# Designing a minibinder against a RelE family toxin

The target is a bacterial RelE family toxin.

Target sequence: MVNDKWKIEFYKTANDKSSVDEFVDKLDVKVQNKIVEVLGLLTEFGIKLGMPHSKKVTGTPLWELRILGSDNIRIFYITQTGKTFIILHAFQKKKQKTDKKEIKIALDRLLDLKSRNQN

Starting binder sequence: EESEAEKIVKAAIASGASVEEVFALYKEFLKKMDPDSDEYRKLFRAAFHYRKENGLPSLSEFFKAMQ

This is the structural model for those sequences.
Amino acid sequence: MVNDKWKIEFYKTANDKSSVDEFVDKLDVKVQNKIVEVLGLLTEFGIKLGMPHSKKVTGTPLWELRILGSDNIRIFYITQTGKTFIILHAFQKKKQKTDKKEIKIALDRLLDLKSRNQN
Amino acid sequence: EESEAEKIVKAAIASGASVEEVFALYKEFLKKMDPDSDEYRKLFRAAFHYRKENGLPSLSEFFKAMQ
Repeated sequence: MVNDKWKIEFYKTANDKSSVDEFVDKLDVKVQNKIVEVLGLLTEFGIKLGMPHSKKVTGTPLWELRILGSDNIRIFYITQTGKTFIILHAFQKKKQKTDKKEIKIALDRLLDLKSRNQN
Repeated sequence: EESEAEKIVKAAIASGASVEEVFALYKEFLKKMDPDSDEYRKLFRAAFHYRKENGLPSLSEFFKAMQ
């Protein structure tokens, strides 16, 4: 088998703070395990990872990773050069709310990342 | 129940392997497994549990260590 694993990196603020880490650390351990499992699949399958786990966010560069199970956890990420995914935002989707706020958070983080790390 | 890989990792821990050495073992076993297998998923989850117990407090640091 060809060793073509993708890398995962996490968005951090200029102060080296990871909101995704903080969000995940507050979750139940069973939910954390599910997140880790799906992120592991993302590293192994790369852009070939599809439904039910991953879907493009229409009209944006974002992809949405879905953590199947009880808590409706969603993760927005992008692809980057060098077989790398950047994890931008993780949140719990509420049934009666649109994703517009969460999408805006992820897009703002992408813009921040681009403004600091064009290379 | 418990895979041969998990038994070997536990034996290494009992023998005093460092955190770095334990992650290296996990990585070597996972490289040999089908990523779609239950065996792979169980071992990856075991590595995450080990991380939580042994002082890597964050998801991002776990992935950095495993990559």

All structures and binding effects here, however plausible, are computed predictions rather than measurements.

## The binder's tail and helix 3

Does Q to Y at position 67 of the binder help or hurt binding? It is predicted to hurt, so Q67 stays. This terminal glutamine rests against target K7 and hydrogen bonds to the backbone of target I8. Tyrosine may be unable to make that bond, but the mutant cannot be placed reliably enough to tell.

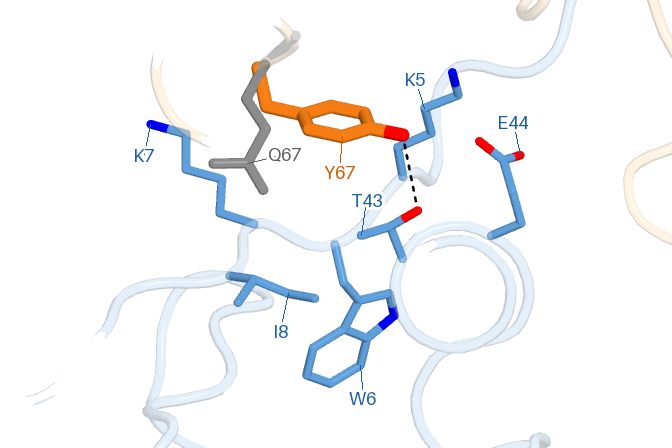
Q to Y at position 67 is shown near target K7 and I8, with the old side chain gray, the new one orange and target residues blue. Here and below, any dashes link polar atoms that lie close in one sampled model; the text follows the consensus of the predictions, so the two can differ.

Is Y to W at position 40 a neutral edit? No, it is predicted to help, and it is kept. Tyrosine in this helix 3 position touches and hydrogen bonds to target E44. Tryptophan gives up the bond but covers both target E44 and G40. Glycine leaves the helix surface exposed, which probably suits a broader ring.

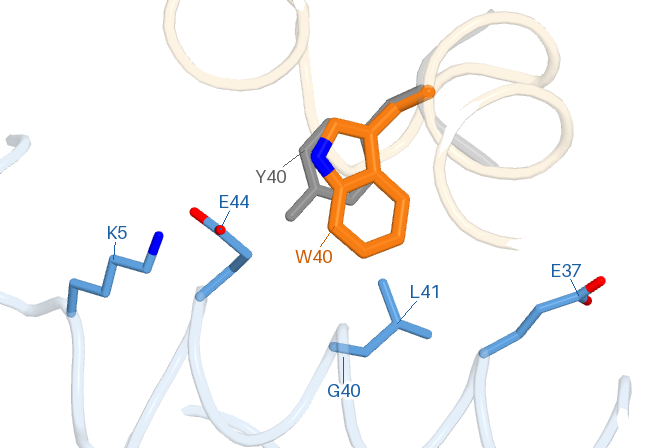
Y to W at position 40 is shown beside target G40, L41 and E44.

Should we worry about F to W at position 48 together with S to K at position 58? No, predicted binding improves, and both are carried forward. Either ring at position 48 lies against target Q32 and V36. In the loop, K58 still touches target D21 and adds a salt bridge to target D25. Binder L59 gains a backbone hydrogen bond to target D21 but leaves target V36, and binder K52 loses its bond to target Q32. The larger ring, the charge pair or both could explain the gain.

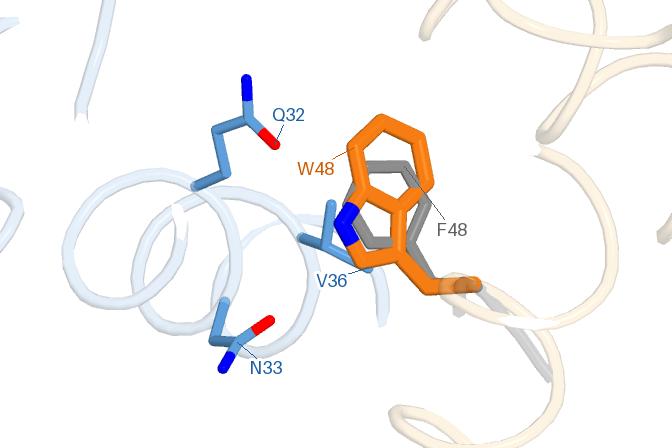
F to W at position 48 is shown with target Q32, N33 and V36.

## The nonpolar face of helices 3 and 4

Do L to E at position 59 and F to Y at position 62 help or hurt? They hurt predicted binding badly and are dropped. In the best design so far, L59 nestles among target F10, V24 and L39, while F62 meets target V36. The mutant has no trustworthy bound structure. Burying a charge in that greasy patch is a likely cause, though the edits are not tested separately.

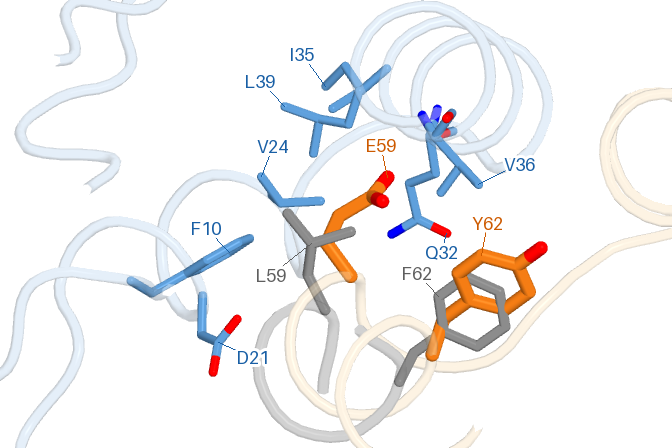
L to E at position 59 and F to Y at position 62 are shown with target F10, V24, V36 and L39.

Is it neutral to combine W to Y at position 40, F to N at position 44 and W to N at position 48? No, modelled binding is far worse, and none is kept. The existing rings cover target Q32, V36, G40 and E44 along one helix. Small, polar asparagines probably cannot replace that cover, although the mutant's placement is uncertain.

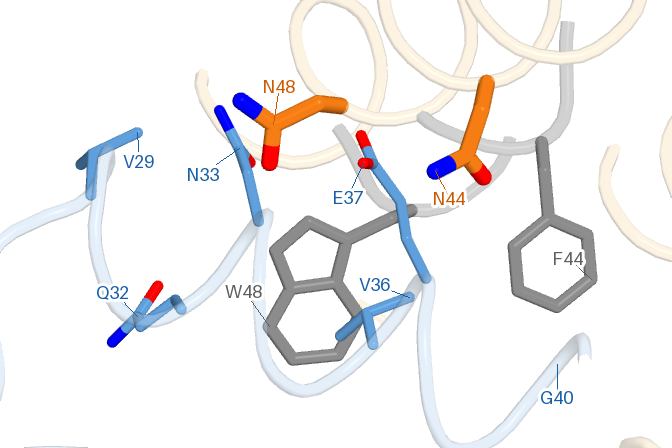
W to N at position 48 and F to N at position 44 are overlaid on the earlier design's pose, near target Q32, V36 and G40.

## Helix 3 and the surrounding scaffold

Could K to R at position 7, F to M at position 23 and H to N at position 49 wreck binding? No, the prediction is about the same, and the best design so far stands. Binder positions 7 and 23 make no lasting contact with the target. Asparagine at position 49 preserves histidine's hydrogen bond to target N33. Contacts gained elsewhere, including a salt bridge from binder E61 to target K12, bring no clear benefit.

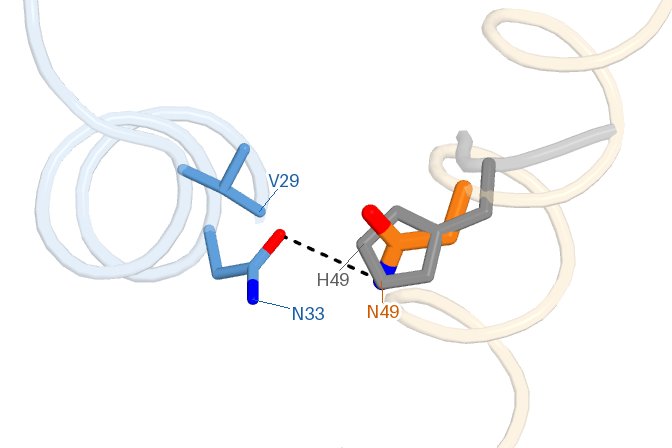
H to N at position 49 is shown with target V29 and N33.

Do D to K at position 34, F to L at position 44 and R to V at position 45 help or hurt? They are predicted to help, and this mutant becomes the best design so far. Position 34 does not engage the target steadily. L44 keeps the contact with target V36 but leaves G40. V45 trades arginine's salt bridge with target E37 for simple packing and still touches target N33. Binder D36 now meets target L41 and binder K52 regains its bond to target Q32, while binder L59 loses its backbone bond. These contacts offer no obvious explanation, and this mutant alone cannot assign credit.

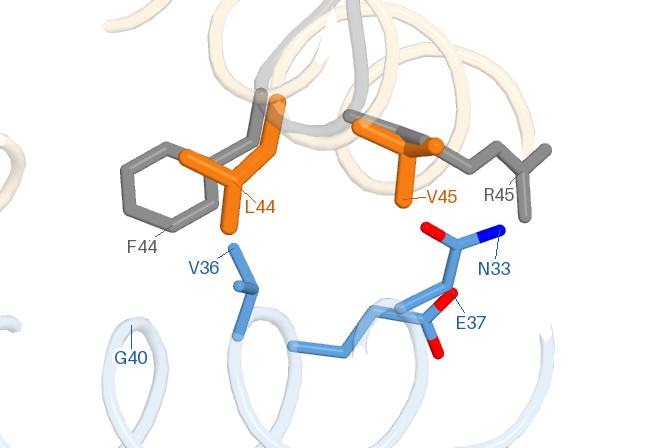
F to L at position 44 and R to V at position 45 are shown with target N33, V36, E37 and G40.

Is R to K at position 41 neutral? Yes, it is modelled as neutral, and R41 stays. Both long, positive side chains lie against target E37, so they appear interchangeable.

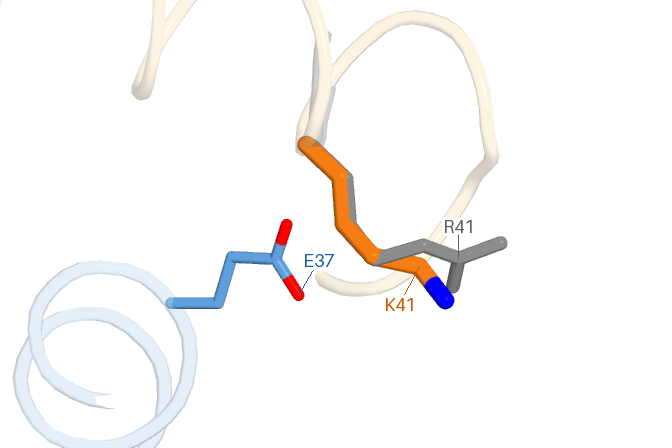
R to K at position 41 is shown beside target E37.

Is there reason to fear W to Y at position 40 with L to F at position 44? Yes, binding is predicted to worsen, so neither is kept. W40, which now covers target G40 and L41, gives way to a tyrosine that hydrogen bonds to target E44. F44 reaches target G40 again, and binder D36 shifts from target L41 to F45. The restored bond apparently does not make up for the altered packing.

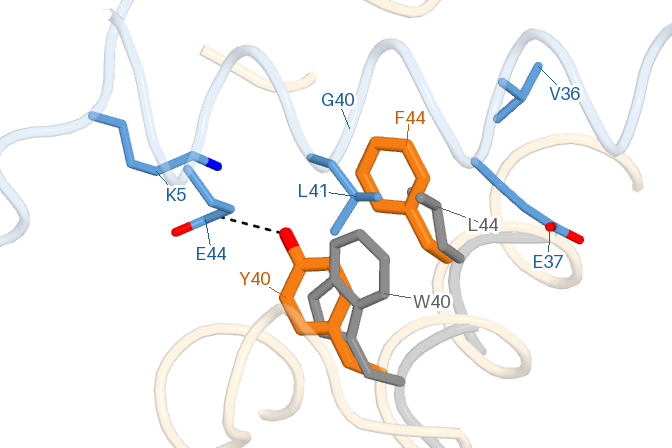
W to Y at position 40 and L to F at position 44 are shown with target V36, G40, L41 and E44.

Do E to D at position 21, R to K at position 41 and P to T at position 57 help or hurt? They are expected to do neither and are left behind. Binder position 21 has no stable target contact, K41 still meets target E37, and threonine loses only proline's glancing touch on target D25.

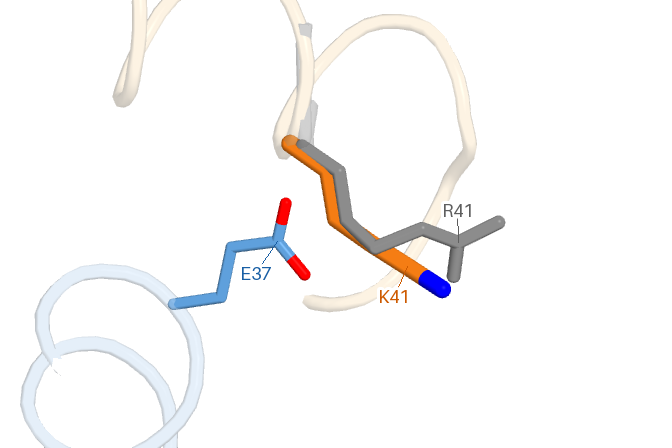
R to K at position 41 is drawn with target E37.

Is R to K at position 41 neutral when paired with A to V at position 65? Yes, computed binding hardly moves, and the pair is not adopted. Lysine again holds the contact with target E37, and neither residue at position 65 settles against the target.

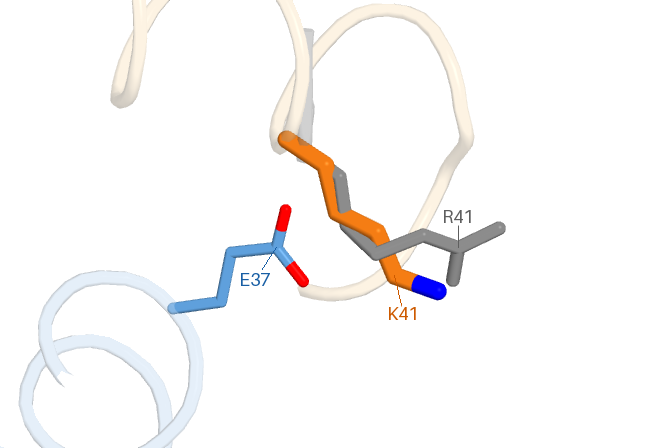
Target E37 is shown next to R to K at position 41.

## Helices 4 and 2

Should we worry about L to W at position 59, S to I at position 60 and F to L at position 62? Yes, predicted binding falls sharply, and all are rejected. S60 touches target F10 and hydrogen bonds to target D21 through both backbone and side chain, whereas F62 only grazes target V36. Isoleucine lacks serine's hydroxyl, and tryptophan may overfill the site of L59. With no dependable model of the complex, both explanations are tentative.

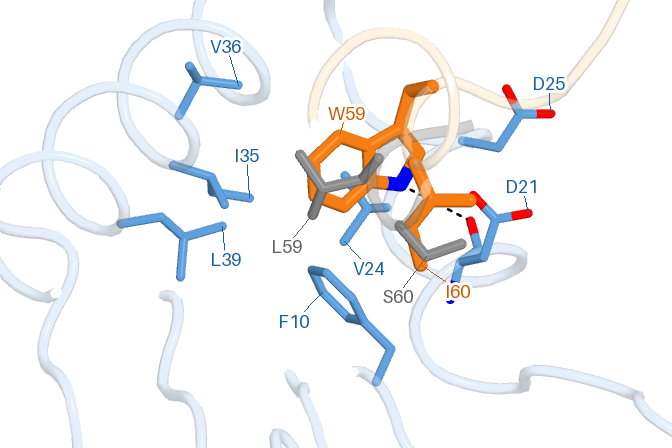
L to W at position 59 and S to I at position 60 are shown with target F10, D21, V24 and L39.

Does V to F at position 19 help or hurt? It does neither in the prediction, so V19 remains. This helix 2 position lies away from the target, which probably explains why the extra bulk matters little.

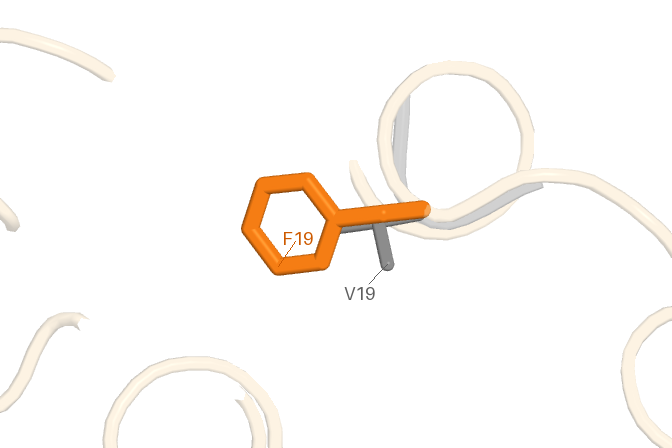
V to F at position 19 is shown with no target residue close enough to draw.

## Around target N33 and V36

Are L to A at position 44 and H to I at position 49 neutral together? No, they are predicted to be very damaging and are discarded. Alanine scarcely reaches target V36, and isoleucine touches target N33 without hydrogen bonding. Binder D36 and W40 lose target L41, and binder P35 loses target F45. New polar contacts from binder S37 and R41 to target E44 apparently cannot compensate. Either edit could be responsible.

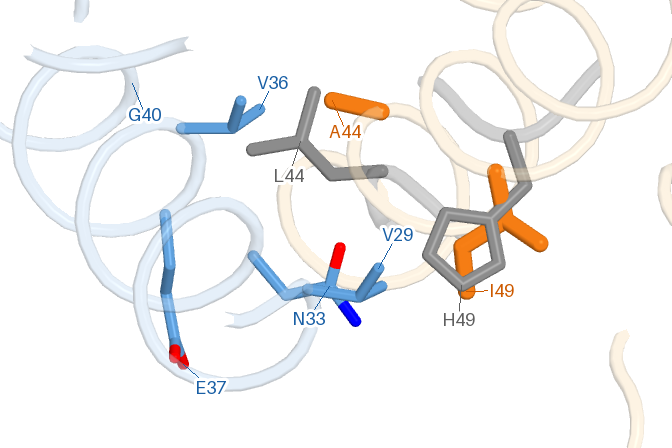
L to A at position 44 and H to I at position 49 are shown with target N33 and V36.

Might W to Y at position 48, H to N at position 49 and P to K at position 57 spoil binding? No, they seem to leave modelled binding alone, and the best design so far is unchanged. Y48 still covers target Q32 and V36 and adds a hydrogen bond to that glutamine. N49 keeps the bond to target N33, and K57, like proline, only brushes target D25.

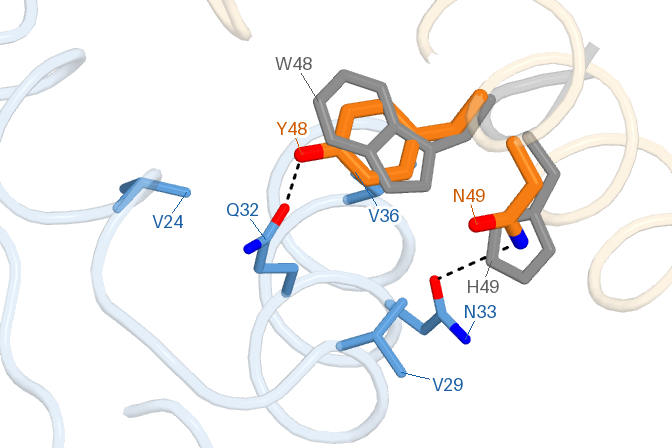
W to Y at position 48 and H to N at position 49 are shown with target Q32, N33 and V36.

Does F to H at position 62 help or hurt? It is expected to hurt, so F62 stays. Histidine loses the faint contact with target V36, and neighbouring binder F63 loses target G40, although binder H49 and L59 gain contacts. The more hydrophobic phenylalanine may help seat helix 4.

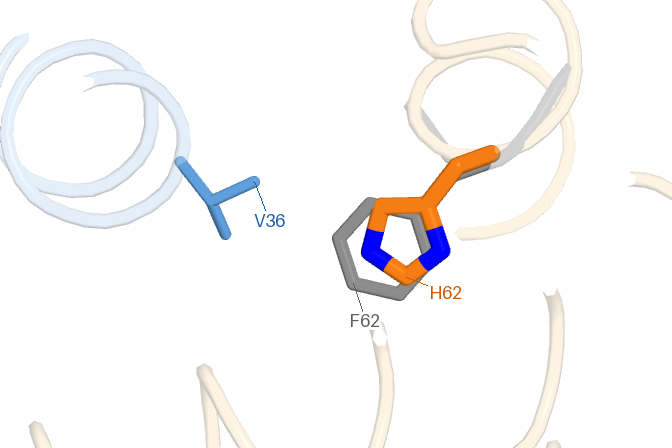
F to H at position 62 is shown beside target V36.

Is L to F at position 44 neutral by itself? No, it weakens predicted binding, and L44 is retained. Phenylalanine touches target G40 as well as V36, so lost contact is not the explanation. Leucine may simply fit better, which suggests that it contributed to the gain when it arrived with K34 and V45.

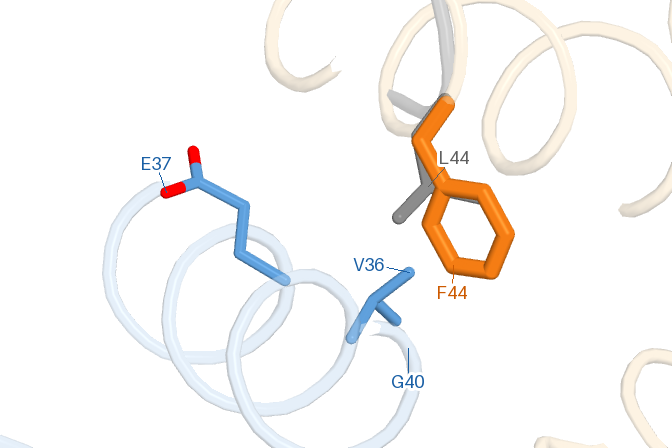
L to F at position 44 is shown with target V36, E37 and G40.

## The whole interface

The best design overall carries K34, W40, L44, V45, W48 and K58. It is predicted to bind far better than the starting design, with a confidently modelled interface.

Final binder sequence: EESEAEKIVKAAIASGASVEEVFALYKEFLKKMKPDSDEWRKLLVAAWHYRKENGLPKLSEFFKAMQ

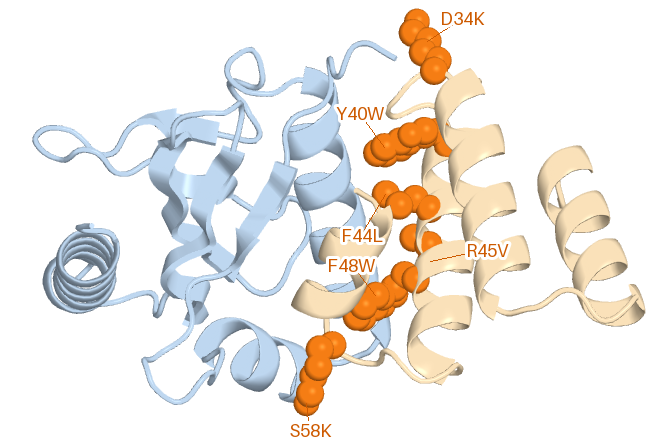
The final complex shows the target in pale blue and the binder in pale orange, with side chains that differ from the start as orange spheres.

The predictions favor a largely nonpolar face against the target helix that carries V36 and G40. On binder helix 3, that means tryptophan over tyrosine at position 40, leucine over phenylalanine at 44 and an aromatic ring at 48. Histidine or asparagine at 49 can hydrogen bond to target N33, and arginine or lysine at 41 suits target E37.

Around helix 4, the favored designs place L59 against target F10, V24 and L39, and F63 against target V36, L39 and T43, with F62 alongside. Their polar partners are binder K58 for target D25, binder S60 for target D21 and binder Q67 for the backbone of target I8.

The predictions argue against histidine at binder position 62 and tyrosine at 67. On the evidence of combined edits only, they also discourage charge or bulk at 59, very small or polar residues at 44, asparagine at 48, and removing the hydrogen bonding groups at 49 and 60.